Student: The target is a bacterial CopG family transcriptional regulator.

Target sequence: MTTQQVTIELPEPIFRQLVRIAEATHQPVEALVTQSVISNLPPFTENAPTDIQPELLRMQTVDKDELKAIAYAQVEPSDRERHLNLLKKNEEDLLTAEERQELTALRLAADHLMLRKAYAWSILRWRGQRIPPLQDLPVSL

Starting nanobody: QLQLVESGGGLVQAGGSMRLSCAASRNIILYVMGWHRQAPGKQRELVAKIDYPYIKYADSVKGRFTISRDNTKNTVYLQMNSLKVEDTAVYYCAASFGANTPRYWGQGTQVTVSS

Folding the sequences together gives this model.
């Protein structure tokens, strides 16, 4: 893994707090800053299923209004009702071969939607530029 | 922001076939793509949508129409076979994020089926 260097300025109280934590945990301040940044990024696309990675990459460049539309998207009510009906038929062993394919497709589309929504919320949260609360950092001492 | 432009409409005889195309101004991978139609004096209705791998058709077109998409060309297609006079309408390409109301619409293309 190659690394890149960035120079930043931190407010003095934040820097002092990072130094105190770094000293208590026996790690360099730089490592703590890096860990904090990584913990607040959206999930890396390299760790997502290969078939959805292009979509997640595209989503990183989407404007706020479109990200909100993705984040608030819902399964269409008629599709949800159809999905539930097929699940009931499956429990009763009444699915046709075509209905089994349809059930599989509805499951995948629902999983896909859920992942897109979660990723969109992660990007929106990150773009809100919140510094992680220090009480959320692990303290080994 | 996303612009959709339909093409391929026109006049066709009943029983004939026609293919509509919808060209998008940018990558469509994020969208649930669909076709809607509006006949004179009627409300706009869903014809087909593709939320891969799930594809949904209106009951009136099942077995006759096929929706497909080509993400490399940013294009969605509607293959219409065994056309009927009642299929006469303006056909609209639409893009949504899984909500009932599409966020982006094309300007429409007229399909006229004559007996």
């Amino acid at each position: 893994m190659t690394t890149q260097q960035v120079t930043i300025e931190l407010p003095e109280p934040i820097f002092r707090q990072l130094v105190r934590i770094a000293e208590a945990t026996h790690q360099p301040v730089e490592a703590l800053v890096t860990q904090s940044v990584i913990s607040n990024l959206p999930p890396f696309t390299e760790n997502a299923p290969t078939d959805i990675q292009p979509e997640l990459l595209r989503m990183q460049t989407v404007d706020k209004d479109e990200l909100k539309a993705i984040a608030y998207a819902q399964v269409e009510p008629s599709d949800r009702e159809r999905h539930l009906n097929l699940l009931k038929k499956n429990e009763e062993d009444l699915l046709t071969a075509e209905e089994r394919q349809e059930l599989t497709a509805l499951r995948l589309a629902a999983d896909h939607l859920m992942l897109r929504k979660a990723y969109a919320w992660s990007i929106l949260r990150w773009r809100g530029q919140r510094i992680p609360p220090l009480q959320d950092l692990p303290v080994s001492l | 922001q996303l612009q959709l432009v339909e093409s391929g409409g026109g006049l066709v005889q009943a029983g004939g076939s026609m293919r509509l195309s919808c060209a998008a101004s940018r990558n469509i991978i994020l969208y649930v793509m669909g076709w809607h139609r509006q006949a004179p004096g009627k409300q706009r209705e869903l014809v087909a949508k593709i939320d891969y791998p799930y594809i949904k058709y209106a009951d009136s077109v099942k077995g006759r129409f096929t929706i497909s998409r080509d993400n490399t060309k940013n294009t969605v297609y509607l293959q219409m076979n065994s056309l009927k006079v009642e299929d006469t309408a303006v056909y609209y390409c639409a893009a949504s994020f899984g909500a009932n109301t599409p966020r982006y619409w094309g300007q429409g293309t007229q399909v006229t089926v004559s007996s």

Tutor: Every structure and outcome here reflects a computational prediction, not a laboratory measurement.

Student: Numbering each chain sequentially, what do the binder mutations P53A and R103D do?

Tutor: Predicted binding is much weaker. In the parent sequence, P53 in CDR2 rests against target A105 and L108, while R103 in CDR3 grazes target D65, E66 and A69. An aspartate might be repelled by those acids, but the mutant cannot be placed reliably, so neither mutation can be singled out.

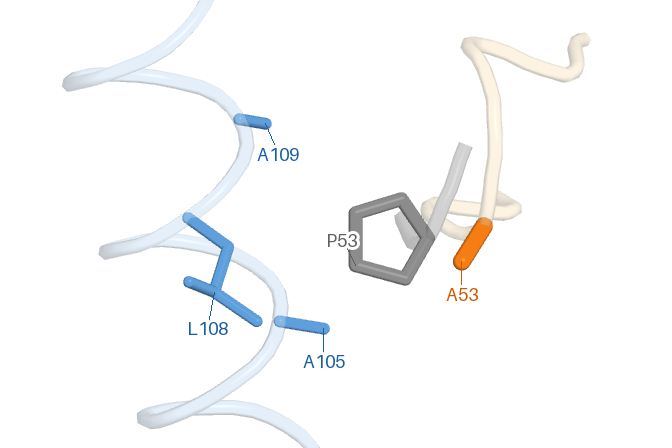
P53A overlaid on the parent pose near target A105, L108 and A109, with the old side chain gray, the new one orange and target residues blue. Each close-up shows one of several predicted models, with close polar atoms joined by dashes; the text goes by what most predictions agree on, which may be fewer bonds.

Student: What about P53L with Y54N?

Tutor: Predicted binding is about the same, so the parent sequence stays. The pose changes, however: L53 lies against target P54, E55 and R58. Y54 had leaned on target D79, A105 and L106, whereas N54 finds no lasting partner.

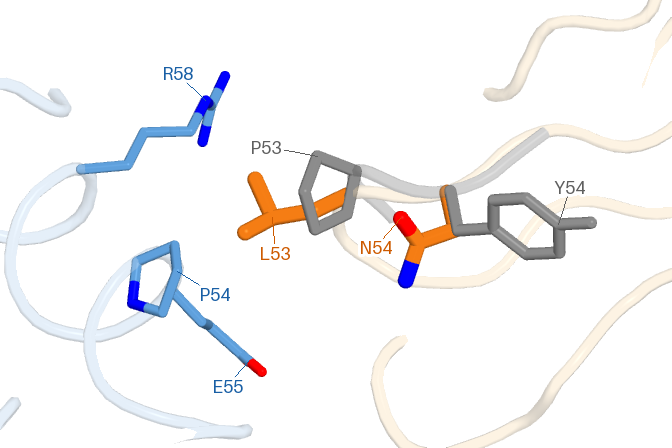
P53L and Y54N, with the old binder overlaid on the new pose, near target P54, E55 and R58.

Student: And R26N in CDR1?

Tutor: It is predicted to be harmless, but is not kept. Arginine forms a salt bridge with target E66 while sitting near the positive R58; asparagine only brushes R58. Losing an attraction and a repulsion together may even out.

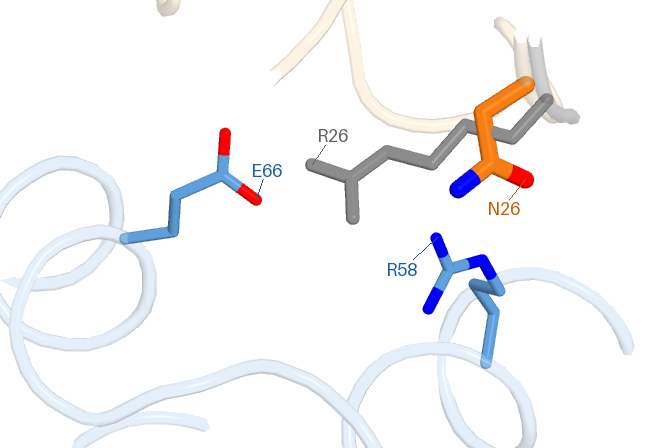
R26N beside target R58 and E66.

Student: How do K49N and Y104K fare together?

Tutor: They are predicted to be very harmful, and no reliable pose emerges. In the parent sequence, K49 pairs with target E76 and D79, and Y104 hydrogen-bonds to target E66. Either loss could matter.

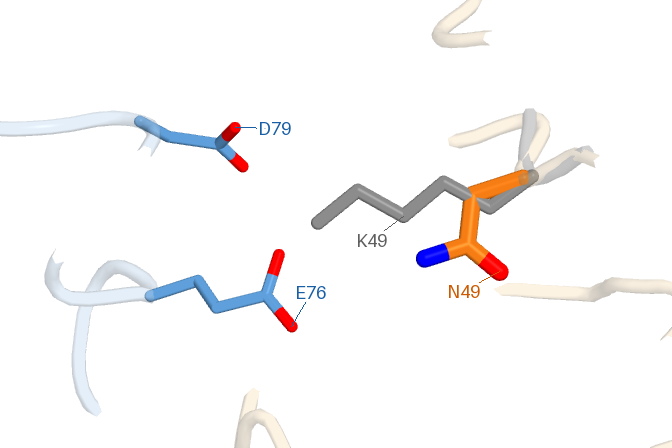
K49N overlaid on the parent pose near target E76 and D79.

Student: What happens with L30W?

Tutor: Predicted binding is weaker. Tryptophan keeps this CDR1 leucine's contacts with target E55, R58 and M59 and adds V62, but binder I29 loses target P54. The larger ring may displace its neighbor.

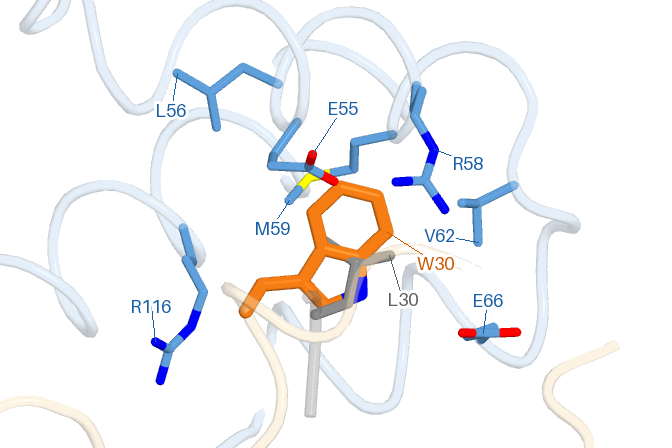
L30W among target E55, R58, M59 and V62.

Student: Suppose Y31F is combined with P53A and R103D?

Tutor: Predicted binding is far weaker, with no dependable pose. Phenylalanine lacks the hydroxyl Y31 offers target E66, but the other two mutations already do badly without it, so its own effect is unclear.

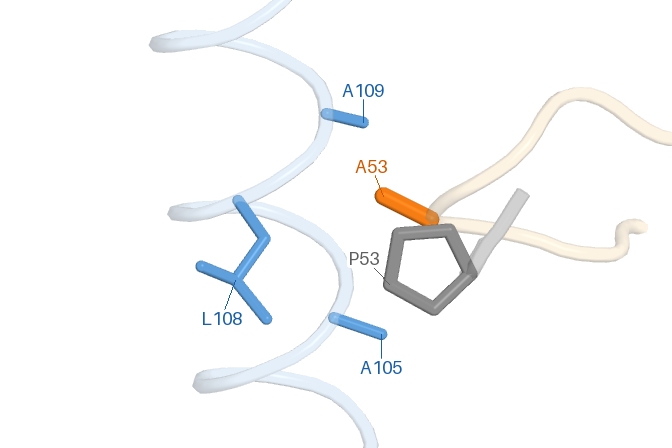
P53A from the triple mutant, overlaid on the parent pose near target A105, L108 and A109.

Student: What does N27D do?

Tutor: It is predicted to be helpful. The CDR1 asparagine hardly reaches target R58, whereas aspartate settles against it and forms a salt bridge. A complementary charge at nearly the same size probably explains the gain. This mutant becomes the parent sequence.

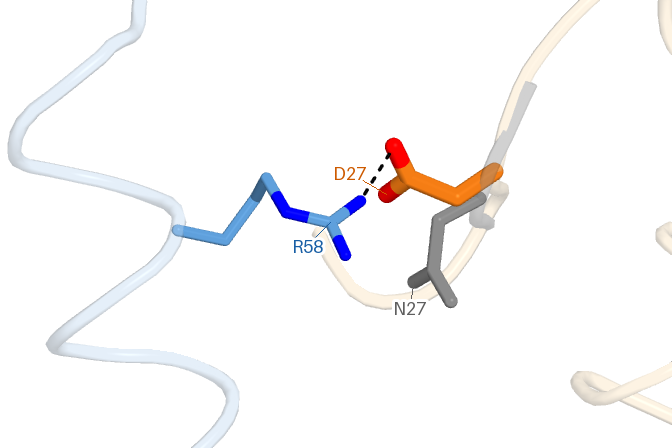
N27D beside target R58.

Student: And K56D?

Tutor: Predicted binding is much weaker. This CDR2 lysine makes salt bridges with target E76 and D79 and a hydrogen bond to S78. Aspartate gives up all that and puts a negative charge near D79, which likely repels it.

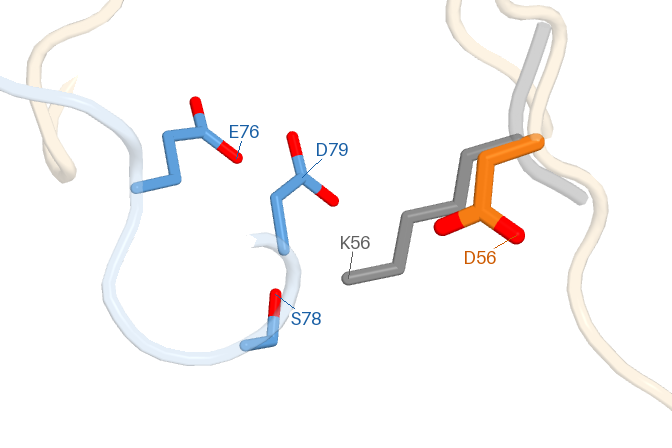
K56D near target E76, S78 and D79.

Student: How does D27W compare with the parent sequence?

Tutor: It is predicted to be harmful. Tryptophan still lies against target R58 but cannot form the salt bridge. Binder I29 also loses target P54 and R58, and binder L30 loses E55, suggesting that the bulk disturbs the loop.

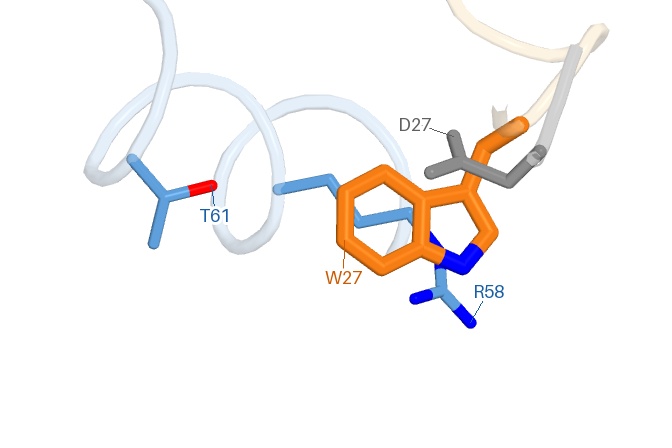
D27W near target R58 and T61.

Student: What about Y54F plus F97L?

Tutor: Predicted binding is essentially unchanged, and neither is carried forward. F54 loses a hydrogen bond to target D79 but keeps its packing and adds A109. In CDR3, L97 covers target E66, A69 and I70 as phenylalanine did, and gains a backbone hydrogen bond to R116. Elsewhere, binder A99 loses its backbone bond to target Q74. The gains and losses seem to balance.

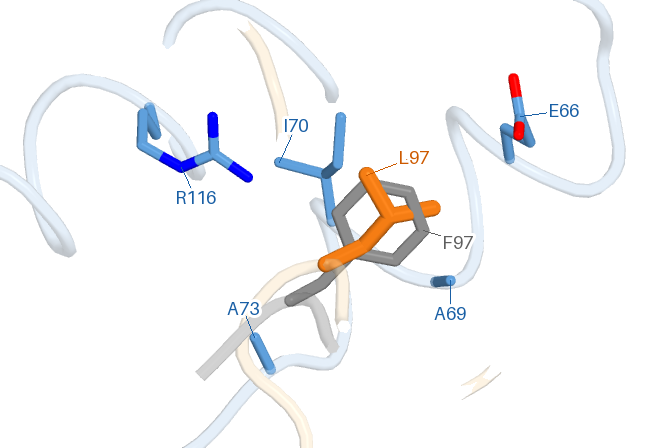
F97L among target E66, A69, I70 and R116.

Student: And F97R?

Tutor: That mutation is predicted to be very harmful. Arginine gains a salt bridge with target E66 but loses the hydrophobic contact with I70, and binder R26 and Y31 both lose their bonds to E66. It appears to compete for an acid that already has partners.

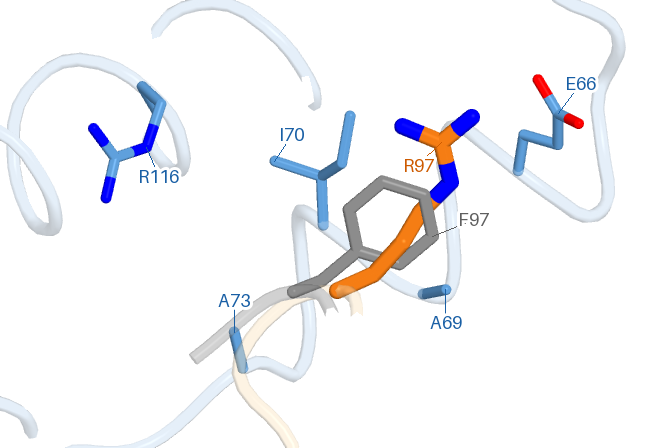
F97R among target E66, A69, I70 and R116.

Student: What comes of L30Y with N100D?

Tutor: Much weaker predicted binding. Tyrosine reaches target V62 but loses the backbone hydrogen bond L30 makes to target R116. In CDR3, N100 rests on target A73, while D100 has no stable contact. Crowding at position 30 would fit L30W too, though added negative charge near an acidic surface could also contribute.

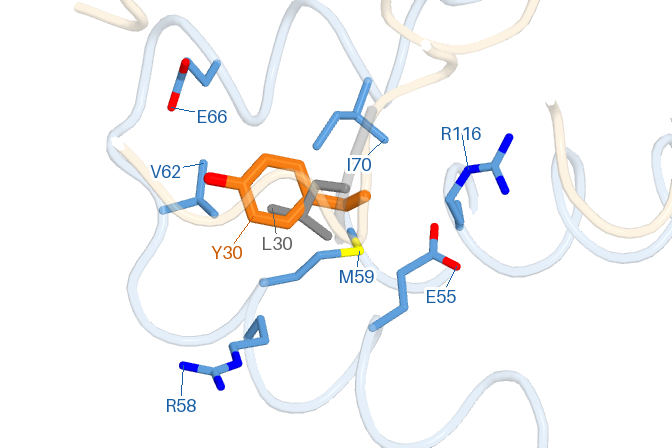
L30Y among target E55, R58, M59, V62 and R116.

Student: How about D27N with N100G?

Tutor: Predicted binding is stronger, and this becomes the parent sequence. Position 100 trades its contact with target A73 for a backbone hydrogen bond to E76, perhaps through glycine's flexibility. The salt bridges from binder D27 to R58 and from binder K49 to E76 disappear. Since D27N restores the starting residue, N100G alone accounts for the advance over the starting nanobody.

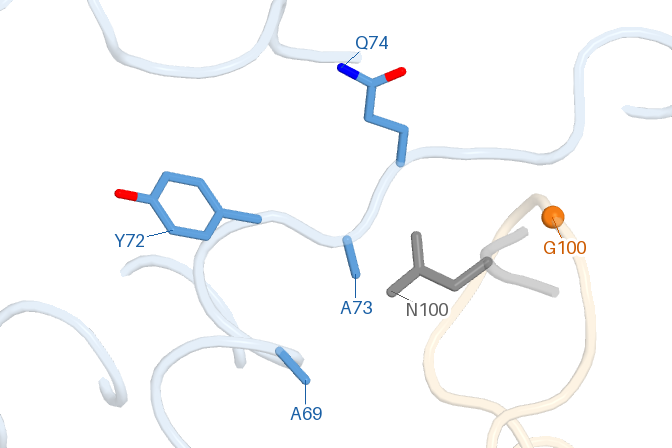
N100G near target A69, Y72, A73 and Q74.

Student: What is the effect of P53W?

Tutor: It is predicted to be harmful. Proline sits against target A105, L108 and A109; tryptophan keeps L108 and reaches H112 instead of the alanines. A large ring may fit this helix poorly, even though binder Y52 also gains contact with H112.

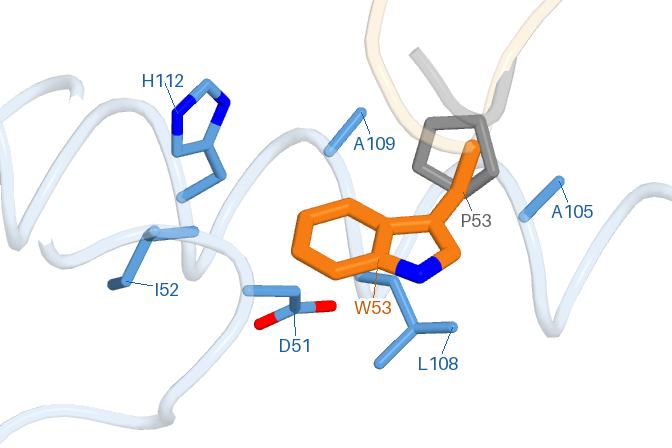
P53W near target A105, L108, A109 and H112.

Student: And the binder mutations D51V and Y104R?

Tutor: Together they are predicted to be harmless, and the parent sequence stays. Binder position 51 only skims the target either way. R104 loses tyrosine's hydrogen bond and packing with target E66. New contacts may compensate, including binder Y52 with H112 and the target's own D51.

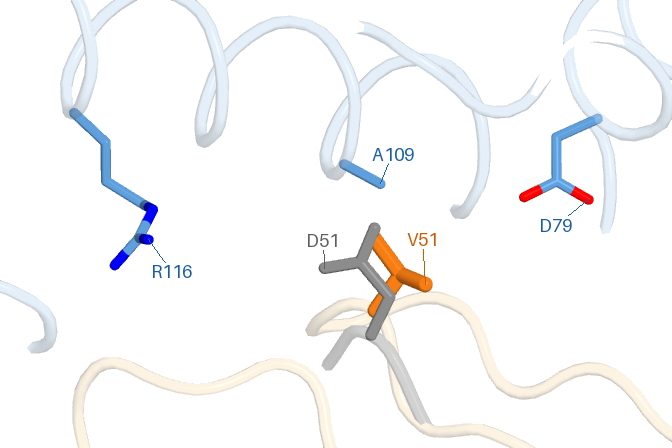
Binder D51V near target D79, A109 and R116.

Student: What do N27D, V32I and P53A do together?

Tutor: Predicted binding is stronger, and all three are kept. D27 regains the salt bridge with target R58, position 32 has no persistent target contact before or after, and A53 retains only L108 of proline's partners. Binder L30 also recovers its backbone bond to target R116. The earlier N27D mutant makes the salt bridge a plausible contributor, but the three effects are not separated here.

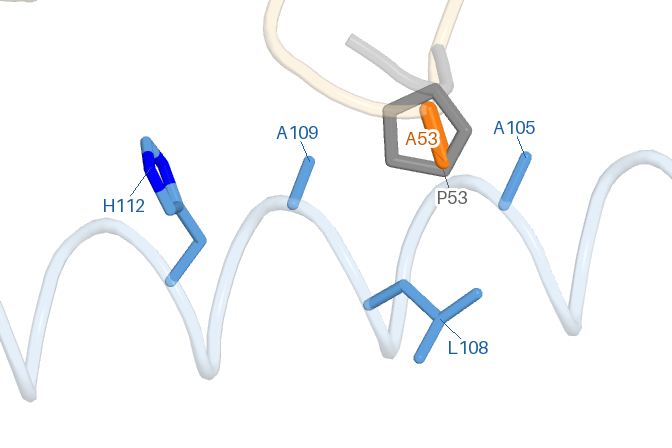
P53A near target A105, L108, A109 and H112.

Student: Which design is best overall?

Tutor: That one, carrying N27D, V32I, P53A and N100G. Its predicted binding is much stronger than the starting nanobody's, and its interface is modelled with confidence.

Final sequence: QLQLVESGGGLVQAGGSMRLSCAASRDIILYIMGWHRQAPGKQRELVAKIDYAYIKYADSVKGRFTISRDNTKNTVYLQMNSLKVEDTAVYYCAASFGAGTPRYWGQGTQVTVSS

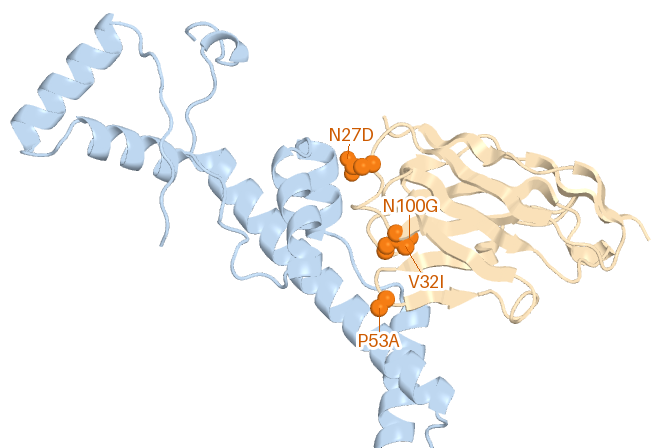
The final complex, with the target pale blue, the binder pale orange and side chains that differ from the start as orange spheres.

Student: So what does this target want from a binder?

Tutor: The predictions favor matched charges: aspartate at binder position 27 for target R58, and lysine at 56, probably also at 49, for the acidic patch around target D79. They favor hydrophobic packing from I29 and L30 on the target helix bearing E55 and R58, and from phenylalanine or perhaps leucine at 97 against target A69 and I70. Binder Y52, a compact residue at 53 and an aromatic at 54 cover the target helix around L108, while glycine suits position 100. Binder R26, Y31 and Y104 surround target E66, although R26 and Y104 appear replaceable.

The predictions argue against large rings at 27, 30 and 53, an acid at 56, and arginine at 97. R103D is also suspect, though it never appears alone.